User: The target is a tail assembly chaperone from Caudoviricetes.

Target sequence: MGNVFTLDSVREEVEREFAPVTVDMAEGSVVLRNVLRVPKLRRDKVFKLIDELDAATKDADGKPIPEEDLGFEHMERTAGSAIELIRLVADSDKLAEILCAALEDDVALTLAVFGKWMEVTQPGEAERSQS

Starting antibody Fv, numbered sequentially along its heavy (H:) and light (L:) chains: VH: QITLKESGPTLVKPTQTLTLTCTFSGFLFPFGVIQISWIRQPPGKALEWLASISGDDRKYNNPSLKSRLTVTKDTSKNQVVLTMTNMDPVDTATYYCARIFVFVAYPNFDAIWGQGTLVTVSS VL: DIQMTQSPSSLSTSVGDRVTITCRASQDIYNYLAWYQQKPGKAPKLLIYAASSLQSGVASRFSGSGSGTDFTFTISSLQPEDVATYFCQQNYEYPWTFGQGTKLEIK

Predicted complex (target, then binder):
Amino acid sequence: MGNVFTLDSVREEVEREFAPVTVDMAEGSVVLRNVLRVPKLRRDKVFKLIDELDAATKDADGKPIPEEDLGFEHMERTAGSAIELIRLVADSDKLAEILCAALEDDVALTLAVFGKWMEVTQPGEAERSQS
Amino acid sequence: QITLKESGPTLVKPTQTLTLTCTFSGFLFPFGVIQISWIRQPPGKALEWLASISGDDRKYNNPSLKSRLTVTKDTSKNQVVLTMTNMDPVDTATYYCARIFVFVAYPNFDAIWGQGTLVTVSS
Amino acid sequence: DIQMTQSPSSLSTSVGDRVTITCRASQDIYNYLAWYQQKPGKAPKLLIYAASSLQSGVASRFSGSGSGTDFTFTISSLQPEDVATYFCQQNYEYPWTFGQGTKLEIK
Repeated sequence: MGNVFTLDSVREEVEREFAPVTVDMAEGSVVLRNVLRVPKLRRDKVFKLIDELDAATKDADGKPIPEEDLGFEHMERTAGSAIELIRLVADSDKLAEILCAALEDDVALTLAVFGKWMEVTQPGEAERSQS
Repeated sequence: QITLKESGPTLVKPTQTLTLTCTFSGFLFPFGVIQISWIRQPPGKALEWLASISGDDRKYNNPSLKSRLTVTKDTSKNQVVLTMTNMDPVDTATYYCARIFVFVAYPNFDAIWGQGTLVTVSS
Repeated sequence: DIQMTQSPSSLSTSVGDRVTITCRASQDIYNYLAWYQQKPGKAPKLLIYAASSLQSGVASRFSGSGSGTDFTFTISSLQPEDVATYFCQQNYEYPWTFGQGTKLEIK
């Protein structure tokens, strides 16, 4: 009986290890996938967006630009890229569209949702702190 | 879990070239916000950053050592390689590789280090 | 290059005491300052990032404060397992640089 398992049991293990973020809305719950659960074509775009977002917060020498020195135009561009990323990682294009419409023109809410996804997904890092 | 392990020679003669390999697991390495860094610590002295390579293949070298250092990666083997030429007894140190996560927006900074390997440079 | 000057270089104190270690940067590094713990024969372990943010899984007795050029690391109540060398690191600009370390011992 050695190494027989169901695909569903393995899928459940993967979901626990590479947990998503769920956003509950009146219209339904959209799941923002962990980056490792995103299909390759979308995942490659997510990688590029993350690196572009990080590069925009650094000067030509690679030094961080302090938050107080980043203008509001930069925050708006960051929010726009975060919305694109959310569309790429969502499990439902229909619910993602509803979520992104709610985020449009609300920079603070957009950055908060994106920040939650980044905290949970931590691209390239396994869970470090277990209680 | 994230692990990094340094491997290579523990004894090198002066003028020789040192090659160290960092083998890692537990994370993806295609992102620019992820770096593998090489840092050394001479016995009883401060840590010194040597070089970094990012997931998008940008490379950074300590200017004080720039002509001596080459850093490369092989993502198919989960490895980063440091080459340091013209070794001298003053280069005797414990050499570490570390996974650095730097994302100014979220999260801020994180570093996980390998166990290190002592390299002695002597005749 | 940004020089990091750490004080004191060594410290011997009693269990339960408050420990304070300082780190000074040669130029403004805002809050791009990390604190590490290194036990003999072990790799460094990150405790504090962004000057004051406690890394996940790190005991609450550890804290950091400061910005700009002057930074402070504190252990509120020293425990026996805290015997180690502590050092700061700036990650504001390359080359990243480290303080020389503070060796902490129990009396």

Every structure and binding effect discussed here is computed, not measured.

The first round changes H:phenylalanine 103 to valine. Does predicted binding go down?

Advisor: The starting design has no reliable pose, so this CDR-H3 residue's contacts are unknown. Yes, predicted binding goes down, and the start remains the baseline. The variant cannot be placed reliably either, but valine may offer too little hydrophobic surface to replace the ring.

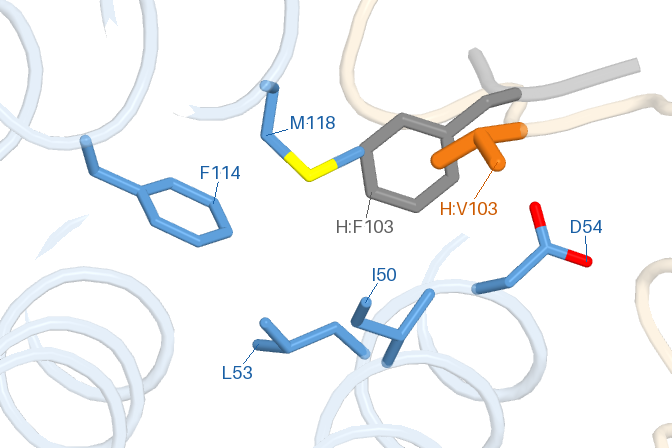
H:phenylalanine 103 to valine, old side chain gray and new orange, with target Ile50, Leu53, Asp54, Phe114 and Met118 in blue. Only one of the repeated predictions is pictured each time, with dashes for its possible hydrogen bonds; the text counts only contacts that most of the models share.

User: Which is predicted to bind more tightly, the baseline or a variant combining H:phenylalanine 103 to histidine and H:valine 104 to lysine?

Advisor: Both positions lie in CDR-H3, with no established partners. The baseline is predicted to bind more tightly. The variant's pose is uncertain too. Making two hydrophobic neighbours polar may be costly, though their effects cannot be separated.

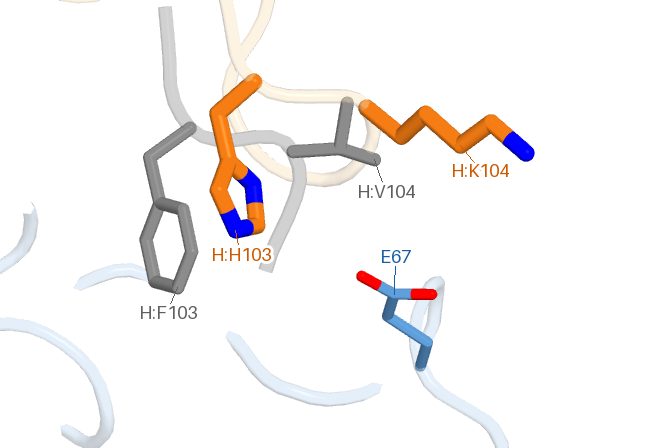
H:phenylalanine 103 to histidine and H:valine 104 to lysine, with target Glu67 and the old binder overlaid on the new pose.

User: Does H:glycine 32 to tyrosine make modelled binding tighter or looser?

Advisor: What this CDR-H1 glycine touches is unclear. Modelled binding is looser, again without a dependable pose. A bulky ring might crowd the loop or restrict a backbone shape that glycine permits.

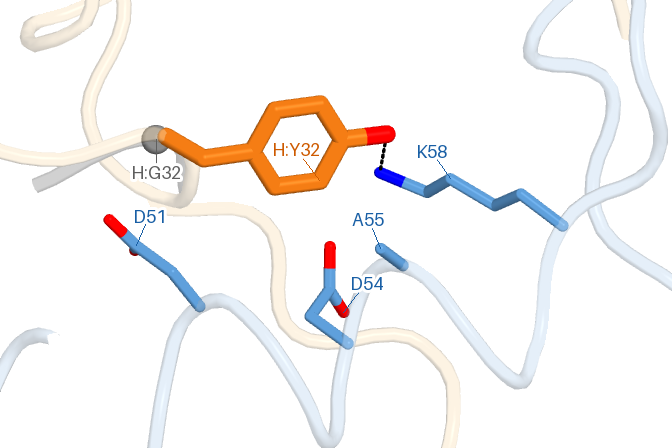
H:glycine 32 to tyrosine, with target Asp51, Asp54, Ala55 and Lys58.

User: Is H:phenylalanine 101 to leucine, together with H:phenylalanine 103 to histidine, harmful or helpful?

Advisor: Neither CDR-H3 ring can be assigned contacts. The pair is predicted to be harmful, and the pose stays unresolved. Every variant lacking H:Phe103 has fared worse, suggesting that a large nonpolar side chain is useful there.

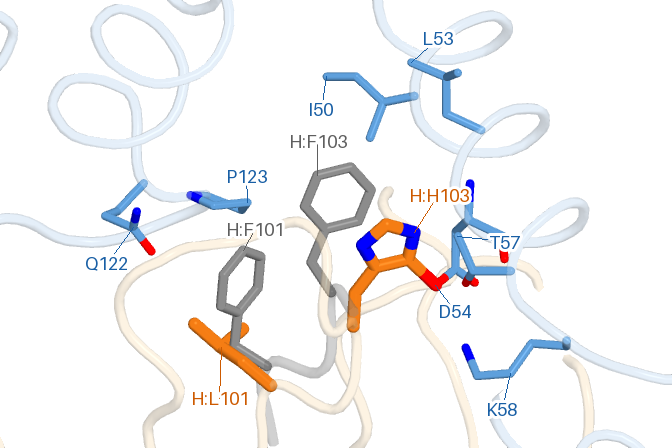
H:phenylalanine 101 to leucine and H:phenylalanine 103 to histidine, with target Ile50, Leu53, Asp54, Gln122 and Pro123.

User: After H:alanine 111 to leucine, does computed binding drop?

Advisor: This alanine sits near the end of CDR-H3, its partners unknown. Yes, computed binding drops. With neither design firmly placed, contacts cannot explain why.

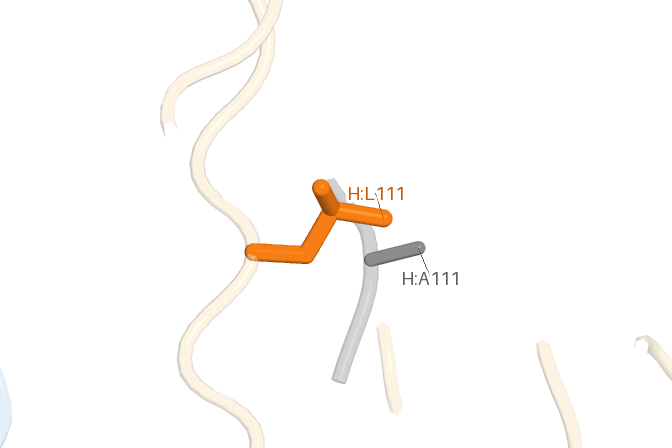
H:alanine 111 to leucine, with no target residue close enough to draw.

User: Compare the baseline with L:glutamine 55 to aspartate plus L:tyrosine 92 to asparagine. Which is expected to bind more tightly?

Advisor: These sit in CDR-L2 and CDR-L3 respectively, with undetermined contacts. The prediction favors the baseline. The variant has no trustworthy pose, and either the added charge or the lost ring could be responsible.

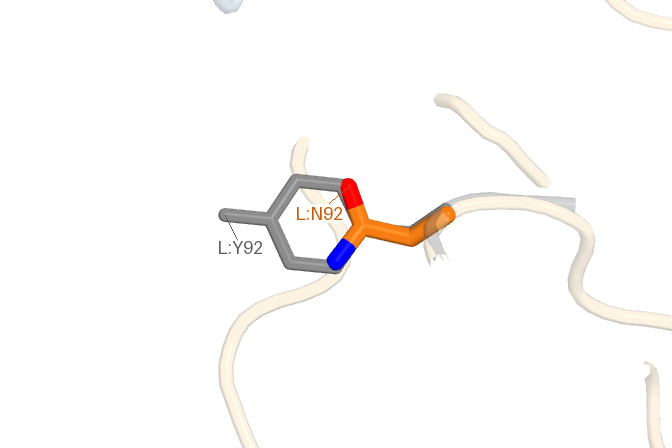
L:tyrosine 92 to asparagine, with the old binder overlaid on the new pose and no target residue near enough to show.

User: Is predicted binding tighter or looser with H:glycine 26 to leucine?

Advisor: This CDR-H1 glycine also lacks established partners. Neither: predicted binding is about level, and the unsettled pose offers no explanation. The baseline keeps glycine.

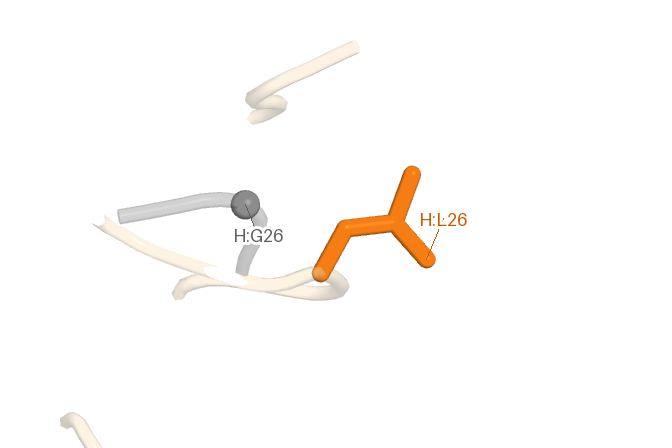
H:glycine 26 to leucine, with the old binder overlaid on the new pose and no target residue within drawing range.

User: Does H:valine 104 to proline with H:tyrosine 106 to phenylalanine help or harm the complex?

Advisor: Both are CDR-H3 residues whose contacts are uncertain. The pair is expected to harm it, so the start is still the baseline. No clear pose emerges. Proline constrains the backbone and phenylalanine lacks tyrosine's hydrogen-bonding hydroxyl, and either might matter.

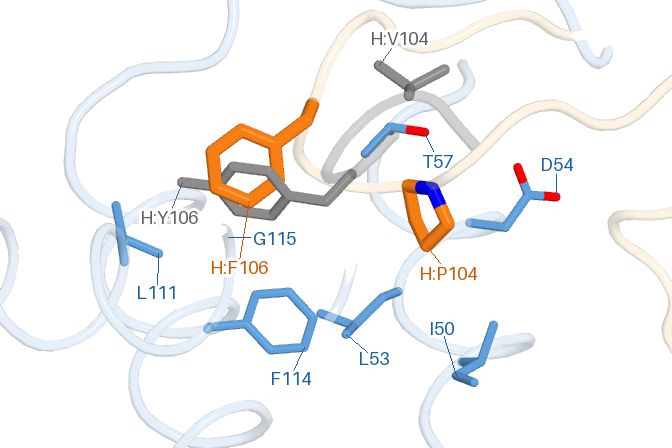
H:valine 104 to proline and H:tyrosine 106 to phenylalanine, with target Thr57, Leu111, Phe114 and Gly115 and the old binder overlaid on the new pose.

User: After H:proline 30 to alanine and H:aspartate 56 to asparagine, is binding expected to fall?

Advisor: These lie in CDR-H1 and CDR-H2, with no known partners. No, predicted binding rises, and this variant becomes the baseline. It has a credible pose, in which H:Ala30 rests against target Phe47 and H:Asn56 grazes target Asp51. Alanine may relax the loop, while asparagine may remove repulsion between two acids. Neither mutation can take the credit alone.

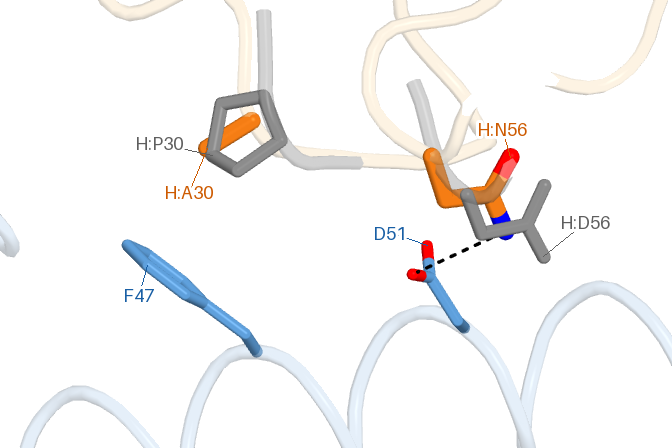
H:proline 30 to alanine and H:aspartate 56 to asparagine, with target Phe47 and Asp51.

User: Which is predicted to hold the target more tightly, this baseline or a variant with L:tyrosine 92 to glutamine?

Advisor: L:Tyr92 lies against Lys63 and Pro64 in a target loop. The prediction favors the baseline. With glutamine the pose becomes uncertain, perhaps because a flexible amide cannot match a flat ring against proline and the hydrocarbon stretch of lysine.

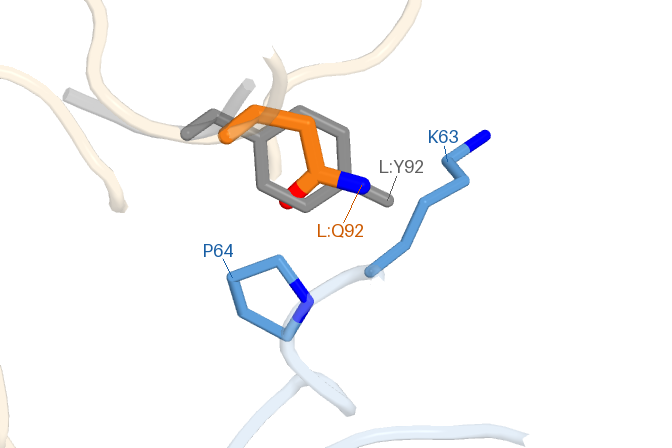
L:tyrosine 92 to glutamine, with target Lys63 and Pro64.

User: Does L:tyrosine 92 to serine tighten or loosen modelled binding?

Advisor: This removes the same ring from target Lys63 and Pro64. Modelled binding is far looser, so tyrosine stays. No reliable pose remains, and serine, shorter than glutamine, probably preserves even less of the packing.

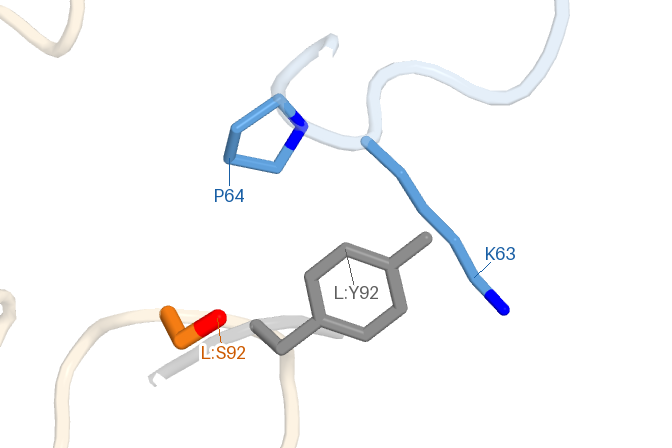
L:tyrosine 92 to serine, with target Lys63 and Pro64.

User: Is H:asparagine 108 to leucine plus L:glutamine 55 to aspartate harmful or helpful?

Advisor: H:Asn108, in CDR-H3, has no consistent target partner, and L:Gln55 only brushes target Gly124. The pair is predicted to be very helpful, and both mutations enter the baseline.

H:Leu108 nestles against Met118 and Glu119 on a target helix, while L:Asp55 forms a salt bridge with target Arg128. The pose also shifts. H:Gln1 and H:Gly26 gain backbone-to-backbone hydrogen bonds with target Glu127 and Ala126 respectively, H:Gln1 meets target Ser129, and H:Phe31 leaves target Gln122.

Hydrophobic packing and charge pairing plausibly both contribute, though neither is isolated. The same aspartate appeared in the unsuccessful sixth round, where losing L:Tyr92 or the different baseline may have masked any benefit.

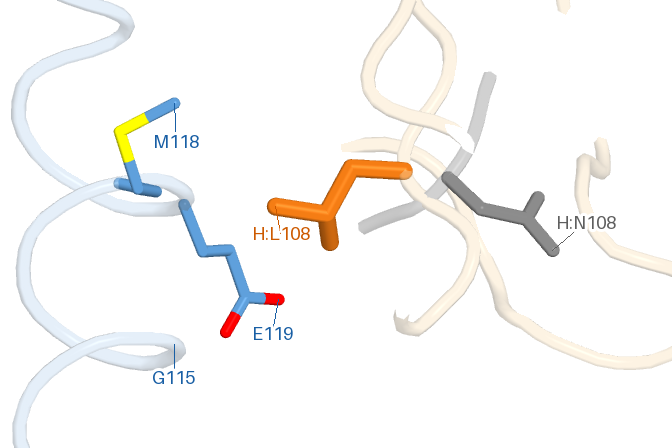
H:asparagine 108 to leucine, with target Gly115, Met118 and Glu119.

User: Does computed binding decrease after H:leucine 108 to isoleucine and L:tyrosine 92 to serine?

Advisor: The leucine touches target Met118 and Glu119, and the tyrosine touches target Lys63 and Pro64. Yes, computed binding decreases sharply, and the baseline stands. The pose is no longer dependable. Serine alone already carried a large penalty, so this round says little about isoleucine.

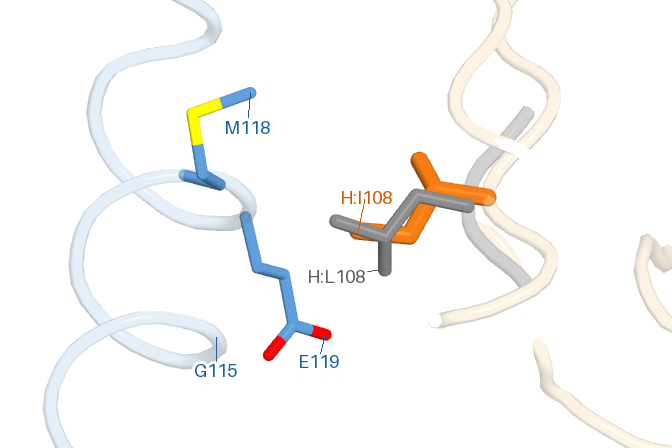
H:leucine 108 to isoleucine, with target Gly115, Met118 and Glu119 and the variant overlaid on the earlier pose.

User: With H:phenylalanine 31 to threonine, is binding expected to be tighter or looser?

Advisor: This CDR-H1 ring contacts target Val35, Phe47, Ile50 and Pro123. Predicted binding is tighter, and threonine joins the baseline. H:Thr31 keeps only target Phe47 and Ile50. Elsewhere, H:Gln1 loses its backbone bond to target Glu127, and L:Tyr30 parts from target Pro66. These losses do not explain the gain, although a smaller side chain might ease crowding.

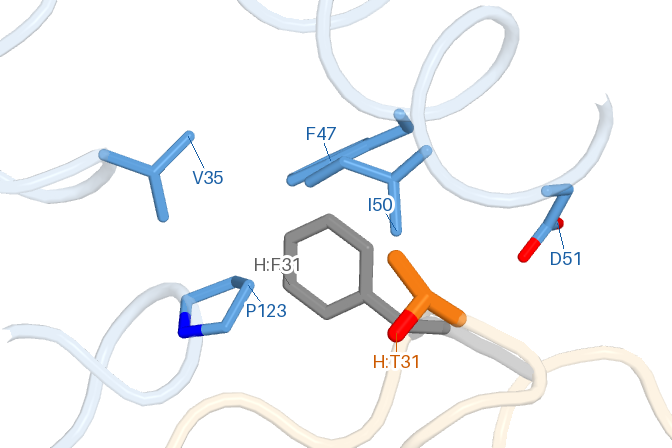
H:phenylalanine 31 to threonine, with target Val35, Phe47, Ile50, Asp51 and Pro123.

User: Which design ranks best overall?

Advisor: The current baseline, which has a confidently modelled interface and is predicted to bind far better than the start. It carries H:Ala30, H:Thr31, H:Asn56, H:Leu108 and L:Asp55.

Its sequence: VH: QITLKESGPTLVKPTQTLTLTCTFSGFLFATGVIQISWIRQPPGKALEWLASISGNDRKYNNPSLKSRLTVTKDTSKNQVVLTMTNMDPVDTATYYCARIFVFVAYPLFDAIWGQGTLVTVSS VL: DIQMTQSPSSLSTSVGDRVTITCRASQDIYNYLAWYQQKPGKAPKLLIYAASSLDSGVASRFSGSGSGTDFTFTISSLQPEDVATYFCQQNYEYPWTFGQGTKLEIK

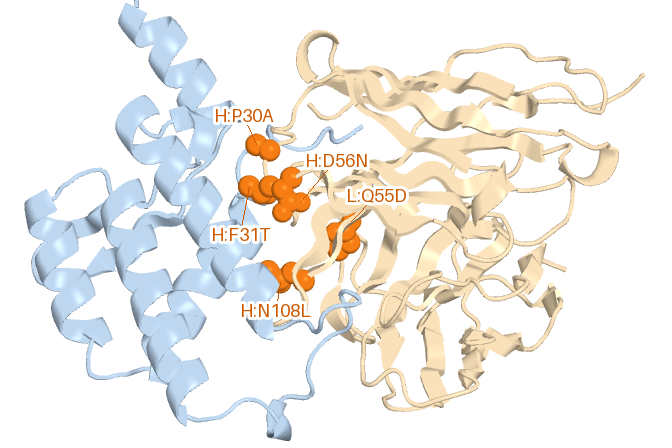
The whole final complex, target pale blue and binder pale orange, with side chains that differ from the start as orange spheres.

User: What does this target want from a binder?

Advisor: The predictions favor a hydrophobic, aromatic CDR-H3 against the target's helices. H:Phe101, H:Phe103 and H:Leu108 gather around target Met118, with H:Phe103 also reaching target Leu53 and Phe114. H:Val104 meets target Thr57, and H:Tyr106 hydrogen-bonds to the target backbone at Leu111 and Gly115.

In CDR-H1, they favor compact H:Ala30 and H:Thr31 alongside H:Leu28 at target Phe47. Target Asp51 takes hydrogen bonds from neutral H:Asn56 and the H:Gly32 backbone.

On the target's loops, they favor the L:Tyr92 ring against Lys63 and Pro64, along with complementary charges. L:Asp55 and H:Asp110 pair with target Arg128, H:Arg99 with target Glu125, and L:Glu93 with target Lys63, though no round isolates these salt bridges.

They disfavor smaller polar replacements for L:Tyr92, loss of the H:Phe103 ring, and added bulk at H:Gly32 or H:Ala111.